# Mutational analysis of a minibinder directed at the phosphocarrier protein HPr

The site studied here poses a problem of mixed chemistry. Exposed leucine and methionine side chains lie among charged residues and loops, so a binder must cover nonpolar surface without burying polar groups that lack partners. The target was HPr from an unclassified Candidatus Omnitrophota, and the binder was a helical protein of 93 residues. All structures and binding outcomes described here came from computational prediction, not from measurement.

Target sequence: MDSSTLVGMVVEHAETTQAKRSITVPCRLGMHLRVAALVVTMARNFQSDIQLCSNRLCVSAKSMLGMLELAAVRGKRLSLVARGADADRAVQVIADLFESKDVLCKGELTDEEVVDGHA

Starting binder: MSDILDLIVEILISAVDPRDAERGYRVGRRRSEFKRRGGFRVDFRKVKEAIKRVRKELDKKLEKLDEEERELYEEAFEILVEEVKEFIKKNRR

Folding the sequences together gives this model.
Amino acid sequence: MDSSTLVGMVVEHAETTQAKRSITVPCRLGMHLRVAALVVTMARNFQSDIQLCSNRLCVSAKSMLGMLELAAVRGKRLSLVARGADADRAVQVIADLFESKDVLCKGELTDEEVVDGHA
Amino acid sequence: MSDILDLIVEILISAVDPRDAERGYRVGRRRSEFKRRGGFRVDFRKVKEAIKRVRKELDKKLEKLDEEERELYEEAFEILVEEVKEFIKKNRR
């Protein structure tokens, strides 16, 4: 019995995992300093390379300069891509952060508090 | 505009006050365009002064925040300073 077959393991030819998710910038004031700080410090807890991409510009979610360079405004759709052993978890945690408007955009008025004037 | 680091500092100062989000967007666009043109020159004294200005504006903001928020901004600022240093080092002639 070779040890490589235990628990289906297979498979270690590709130790890197890739995960991808679409996210949208929820904060009325966009990707400002606090938003970038939360994303970067959270992303640095993971081993995976993590990127946010807007059109042709891809930046590391672990880079403050990169995040600010995106200059993403509210509603901008970004592609969140991670590659590494913990990529699935990294994408999940970061995507959840973008869905937690109260956490990410703390100190801003939400759209529910500001009535949208759609006719 | 004398060099890319002055632009980076303008981005940072604008980002500290999120009520100027439109301004931050315009500055970010100019930074991308400036970088694409390839011009770069470093004045180390101006860099130190710029970081000092950003630090001072950030400290005013941090006085009103609880410890957890202050720690978040402090870590982010340290990361940013390190990235600026690396950027300068890679683009030195």
């Amino acid at each position: 019995m070779d040890s490589s077959t235990l628990v289906g393991m297979v498979v270690e030819h590709a130790e890197t995992t890739q995960a991808k998710r679409s996210i949208t910038v929820p904060c009325r004031l966009g990707m400002h300093l606090r938003v970038a700080a939360l994303v970067v410090t959270m992303a640095r807890n993971f081993q995976s390379d993590i990127q946010l991409c807007s059109n042709r510009l891809c930046v590391s979610a672990k880079s403050m300069l990169g995040m600010l360079e995106l200059a993403a405004v509210r509603g901008k759709r970004l592609s969140l891509v991670a590659r590494g052993a913990d990529a699935d978890r990294a994408v999940q945690v970061i995507a959840d952060l973008f869905e937690s408007k109260d956490v990410l955009c703390k100190g801003e008025l939400t759209d529910e508090e500001v009535v949208d004037g759609h006719a | 505009m004398s060099d890319i680091l002055d632009l980076i500092v303008e981005i940072l100062i604008s980002a500290v006050d999120p009520r100027d989000a439109e301004r931050g967007y315009r500055v970010g666009r100019r930074r991308s365009e400036f970088k694409r043109r390839g011009g770069f020159r470093v004045d180390f004294r101006k860099v130190k002064e710029a970081i000092k200005r950003v630090r001072k504006e950030l400290d005013k903001k941090l006085e009103k925040l609880d410890e957890e928020e202050r720690e978040l901004y402090e870590e982010a600022f340290e990361i940013l300073v390190e990235e600026v240093k690396e950027f300068i080092k890679k683009n030195r002639r």

In the starting model, binder helix 4 lay against target L33, A37, L38, M64 and L65, flanked by salt bridges to target R34, K106 and R44. Helices 1 and 2 and the loop between them reached target L29, H32, L33, L68, E69 and V73. Each trial mutated the best design so far and was compared with it.

1. L72R with L80I was predicted to be strongly deleterious. In binder helix 4, L72 had rested against target A37 and L38, and L80 against target M64 and L65, but the variant could not be placed reliably. A charge on a nonpolar patch is a plausible cause, although the branching of isoleucine may also have mattered.

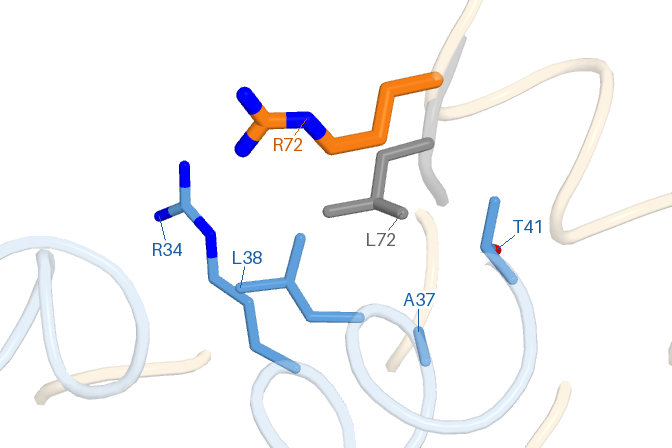
L72R beside target R34, A37, L38 and T41, with the old side chain in gray, the new one in orange and target residues in blue. Dashes in these pictures mark polar contacts in a single prediction; the description keeps to bonds found in a majority of the models.

2. R19I was predicted to be neutral and was not retained. The arginine, in the binder loop after helix 1, had no persistent partner. Isoleucine met target H32 and formed a backbone hydrogen bond with target L29, while binder V84 reached target L65, yet these additions brought no clear advantage.

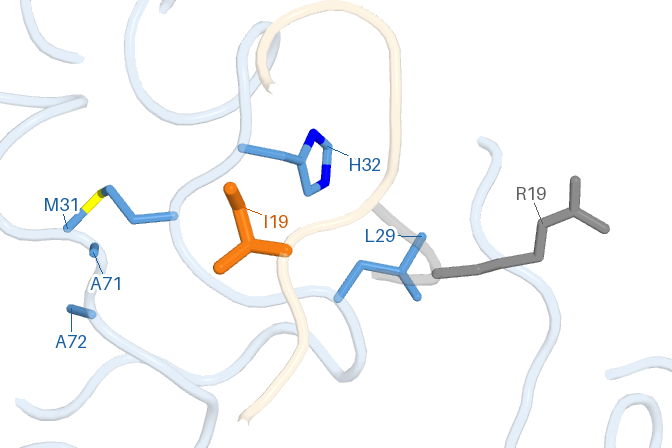
R19I with target L29, M31 and H32.

3. A15V with E83K scored far below the starting design. Binder A15, in helix 1, had touched target L33. Binder E83, in helix 4, had formed a salt bridge with target R44 and hydrogen bonds to target S63 and the backbone of M64 and L65. The variant had no dependable binding mode. Lysine would be expected to repel R44 and cannot accept such bonds, but the valine was not tested separately.

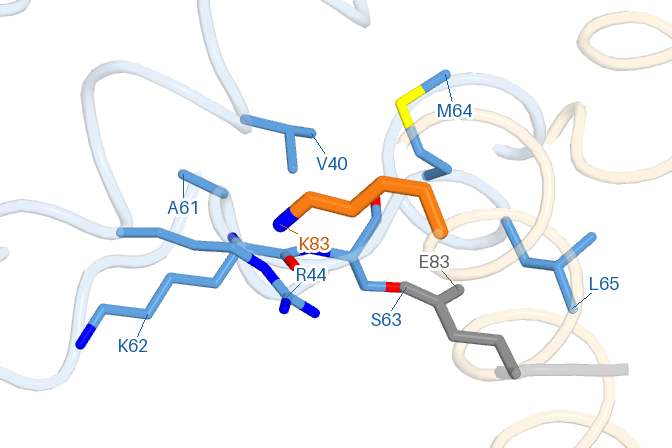
E83K with target R44, S63, M64 and L65.

4. With R19W and S32A, the modelled interface improved greatly, and both mutations were carried forward. Where arginine had found no lasting partner, tryptophan spread over target L29, H32, R34, G107 and E108, as suits a broad ring. Binder position 32, in helix 2, made no regular contact before or after. The binder shifted: its S14 replaced A15 against target L33, its P18 formed a backbone hydrogen bond with that leucine, and its E82 paired with target R44.

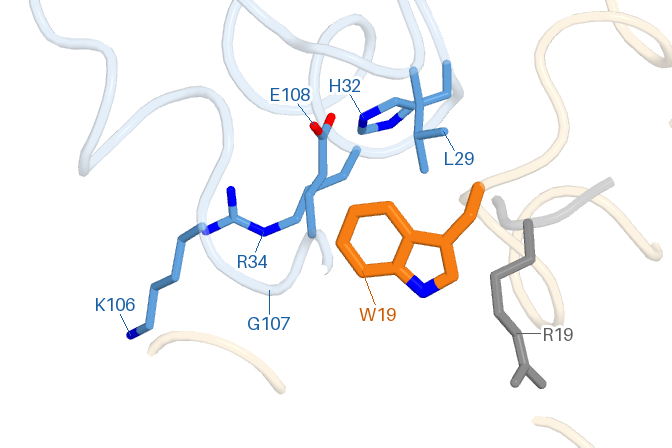
R19W with target L29, H32, R34, G107 and E108.

5. I11F with Y25H was expected to hurt binding. Binder position 11, in helix 1, exchanged target L65 for L68, and position 25, in helix 2, lost its contact with target A71. The binder moved, giving up the contacts of its S14 and P18 with target L33 and of its W19 with target H32. Either the bulkier phenylalanine or the smaller histidine could have displaced it.

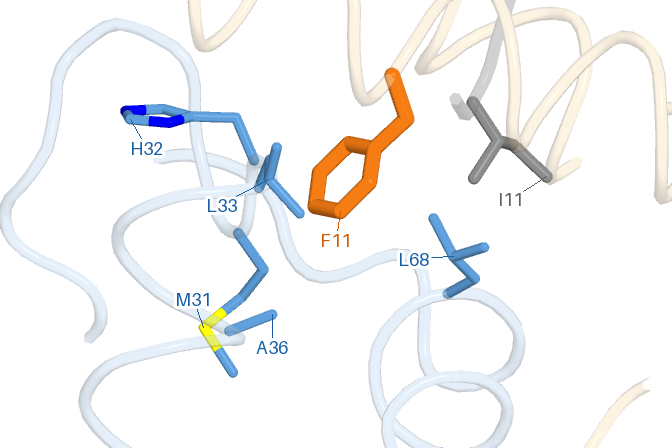
I11F with target H32, L33 and L68.

6. G28E with R31H, both in helix 2, scored below the best design so far. Binder R31 had lain against target L65 and formed a salt bridge with target E69, which G28 grazed. In the shifted complex, the histidine met target L57, the glutamate only brushed target R56, and the binder loop loosened its hold on target H32 and L33. Removing a positive charge and adding a negative one near target E69 was probably unfavorable.

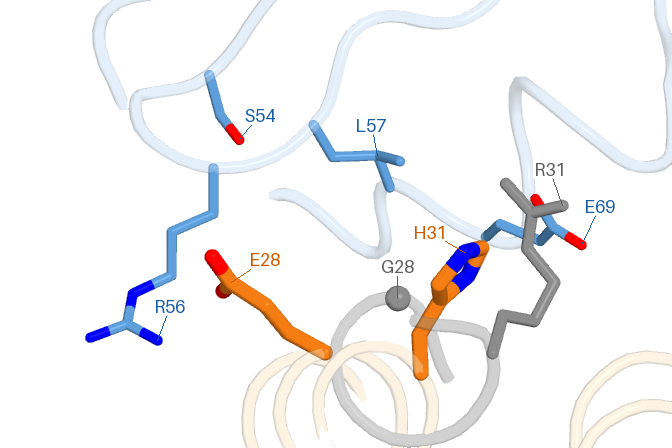
G28E and R31H with target R56, L57 and E69.

7. W19R was predicted to be deleterious. The restored arginine merely skimmed target L29, the binder shifted, and its S14 and P18 left target L33. Because A32 remained, this reversal indicated that the tryptophan had contributed to the gain in trial 4. A positive side chain may be poorly suited to the neighborhood of target R34.

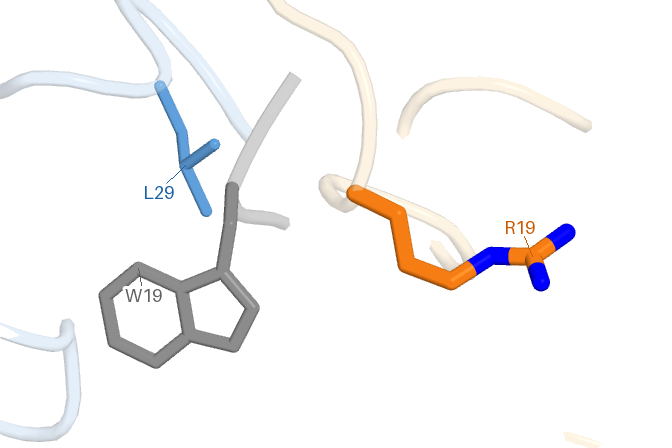
W19R with target L29.

8. With L72V and E83I, the modelled interface deteriorated severely, and the binder's position became uncertain. Binder L72 had reached target R34, A37 and L38, a span that valine may be too short to cover. Isoleucine could reproduce neither the salt bridge nor the side-chain hydrogen bonds of binder E83. The two effects could not be separated.

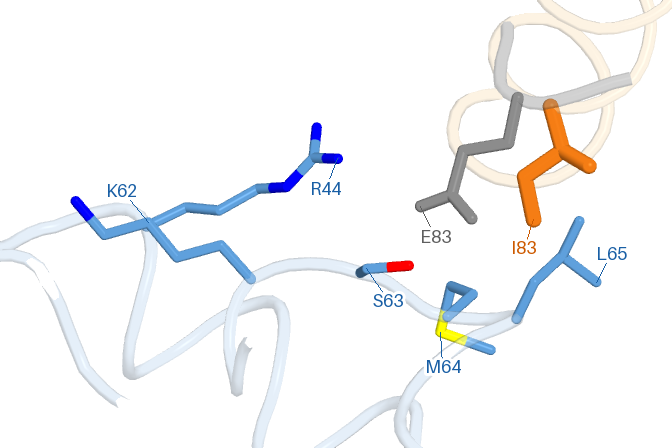
E83I with target R44, S63, M64 and L65.

9. G24S was predicted to be beneficial and was retained. The glycine, in helix 2, had only glanced off target L68 and E69. Serine fitted against target H32 and L68 and hydrogen-bonded to the backbone of L33, suggesting room for a small polar group. Binder P18 gained contact with target R34, including a backbone hydrogen bond, and binder V27 reached target L68, although W19 left target L29.

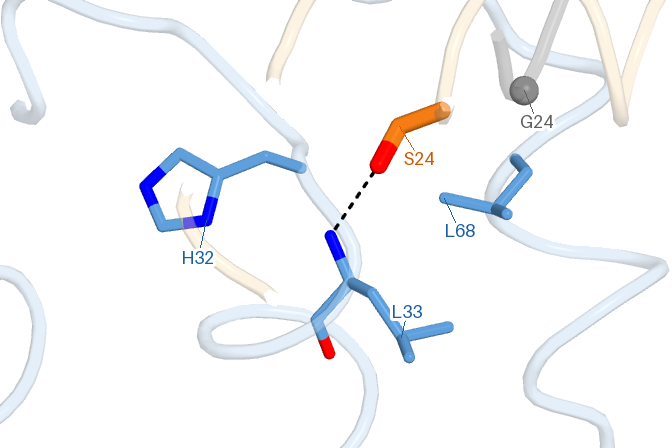
G24S with target H32, L33 and L68.

10. E82N with E83G, both in helix 4, was expected to hurt considerably. By this stage binder E82 supplied the salt bridge to target R44, while E83 kept its hydrogen bonds to target S63, M64 and L65. Asparagine found no stable partner, and glycine scarcely reached L65. The binder moved, and its P18 lost bonds to target H32 and L33. Glycine may also have destabilized the helix.

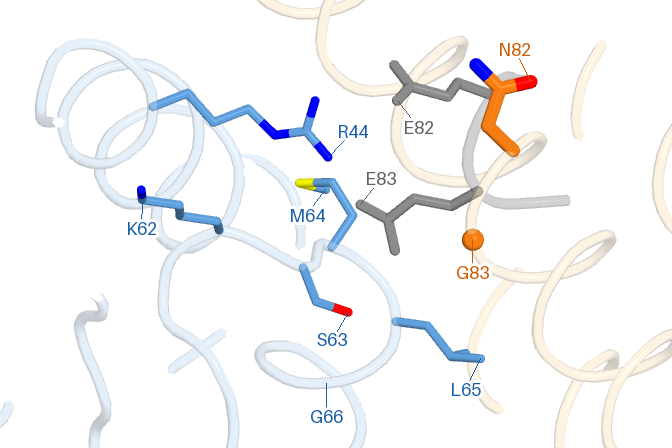
E82N and E83G with target R44, S63, M64 and L65.

11. P18A with W19Y scored far below the best design so far. Binder P18 had lain against target L33 and R34 and made backbone hydrogen bonds along H32 to R34, whereas alanine maintained no contact. Tyrosine kept target H32 but turned from R34, G107 and E108 toward M31 and the backbone of A71. Binder S24 also lost its hydrogen bond. Proline's rigidity may have organized the loop, though both mutations could have contributed.

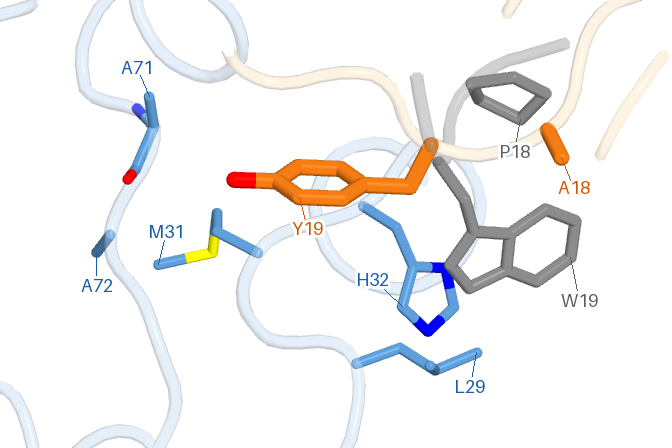
P18A and W19Y with target M31, H32 and A71.

12. With P18E and E75T, the modelled interface deteriorated. Glutamate at binder position 18 lost the proline's contacts and only brushed target L29, while binder W19 left target H32, R34 and G107 for L68. In helix 4, the shorter threonine hardly reached target T41, which E75 had rested against. The rearranged loop again suggested a role for proline, without isolating it.

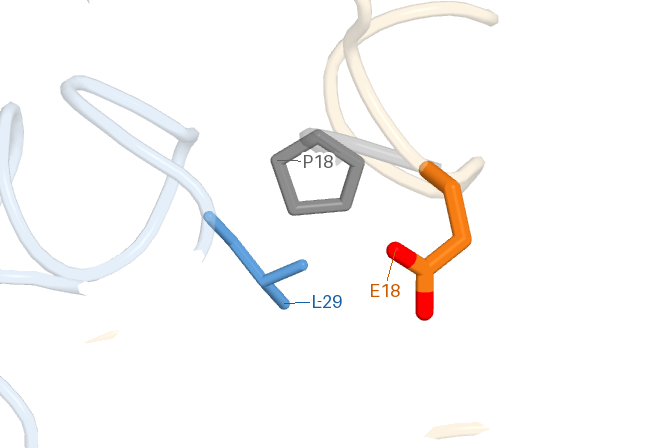
P18E with target L29.

13. L72F with E83R was predicted to be highly deleterious, and no reliable complex emerged. Phenylalanine may have crowded target A37 and L38, where leucine had fitted. Arginine replaced the hydrogen-bond acceptor facing target S63, M64 and L65 with a positively charged donor near target R44.

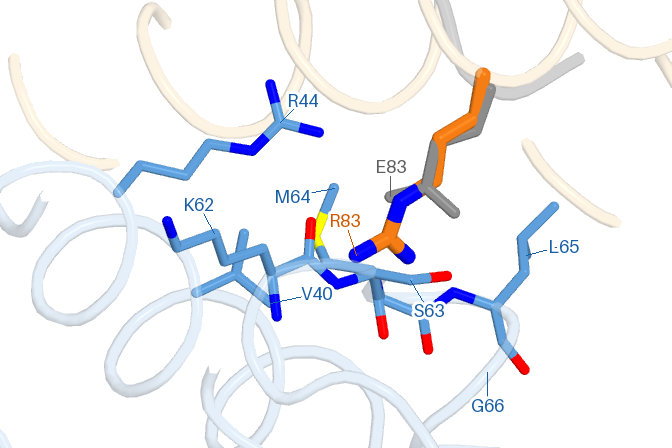
E83R with target R44, S63, M64 and L65.

14. R31I with E83Y scored far below the best design so far. The mutations removed both the salt bridge to target E69 and the carboxylate facing target S63, M64 and L65. The model could not settle on a placement, so the effect of either loss remained unresolved.

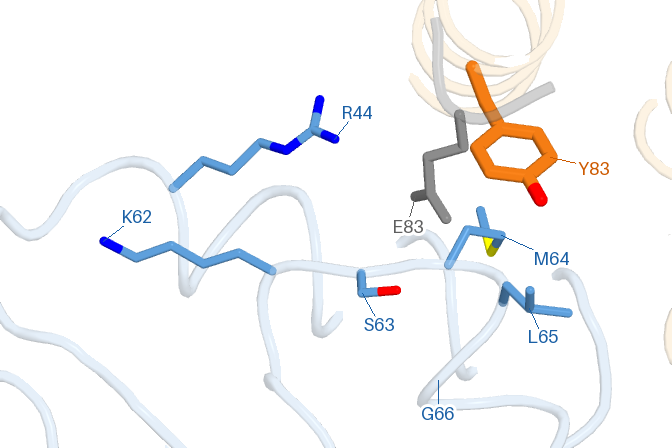
E83Y with target R44, S63, M64 and L65.

15. E83L was expected to hurt severely. This single mutation was enough to leave the binder without a well-defined position. Leucine might have suited the side chains of target M64 and L65, but could not hydrogen-bond to their backbone or to S63. The likely requirement was a carboxylate capping the exposed amides at the start of this target helix, consistent with every other replacement of E83.

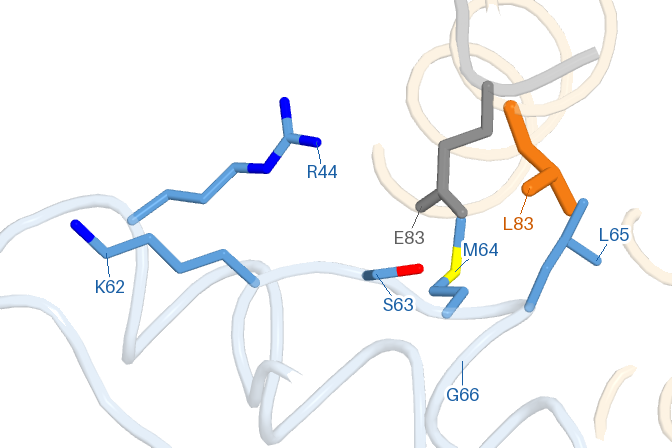
E83L with target R44, S63, M64 and L65.

16. With S14T and W19L, the modelled interface improved, and both mutations were kept. Threonine, in helix 1, preserved the contact with target L33 while adding a methyl group. Leucine retained target R34 and G107 but gave up H32, E108 and a hydrogen bond to the backbone of K106. The contacts did not explain the gain, though they showed that an aromatic ring was dispensable in this combination.

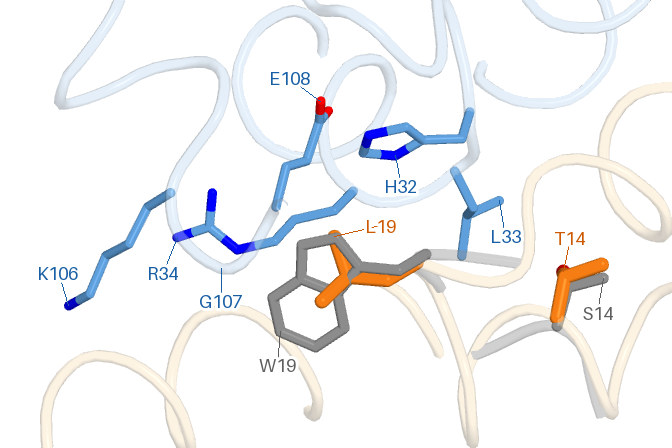
S14T and W19L with target L33, R34 and G107.

17. A21S with R92A was predicted to be strongly deleterious. Binder position 21, in helix 2, still touched target L29, and position 92, near the C terminus, had no regular partner in either form. However, binder S24 left target L68, and Y25 lost hydrogen bonds to the backbone of target L29 and A72. A hydroxyl beside the leucine may have disturbed this region, but the size of the effect was not well explained.

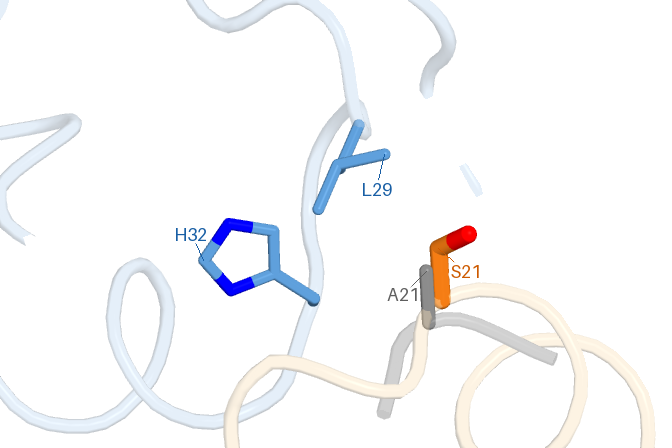
A21S with target L29 and H32.

The best design overall came from trial 16 and carried S14T, R19L, G24S and S32A. It scored far above the starting design, and its interface was predicted with confidence.

Final binder: MSDILDLIVEILITAVDPLDAERSYRVGRRRAEFKRRGGFRVDFRKVKEAIKRVRKELDKKLEKLDEEERELYEEAFEILVEEVKEFIKKNRR

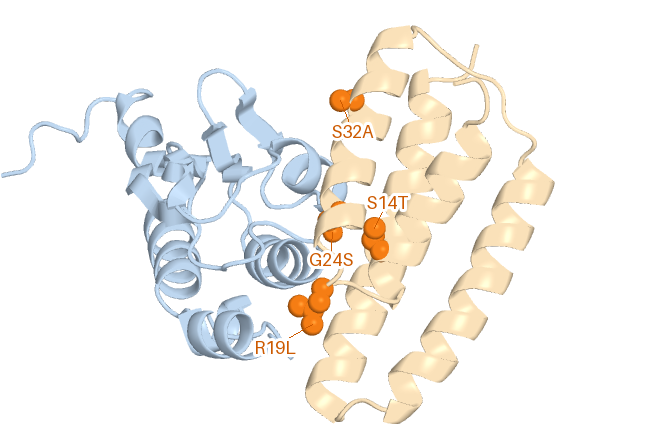
The final complex, with the target in pale blue, the binder in pale orange and the side chains that differ from the start as orange spheres.

Above all, the predictions favored glutamate at binder position 83, hydrogen-bonded to target S63 and the backbone of M64 and L65. They also favored a small hydroxyl at binder position 24, directed at the backbone of target L33. At binder position 19, beside target R34 and G107, tryptophan was preferred to arginine, and leucine did better still when accompanied by T14.

Evidence for the other positions came from paired mutations and was less certain. The favored design kept binder P18 against target L33 and R34, A21 against target L29, and Y25 bonded to the target's loop backbone. Aliphatic binder residues I11, L72 and L80 covered target L33, A37, L38, M64 and L65, while binder R31 and E82 paired with target E69 and R44, respectively. The predictions argued most firmly against replacing E83, and more tentatively against removing the loop proline, disrupting these charge pairs, or introducing charge or a change of size at binder position 72.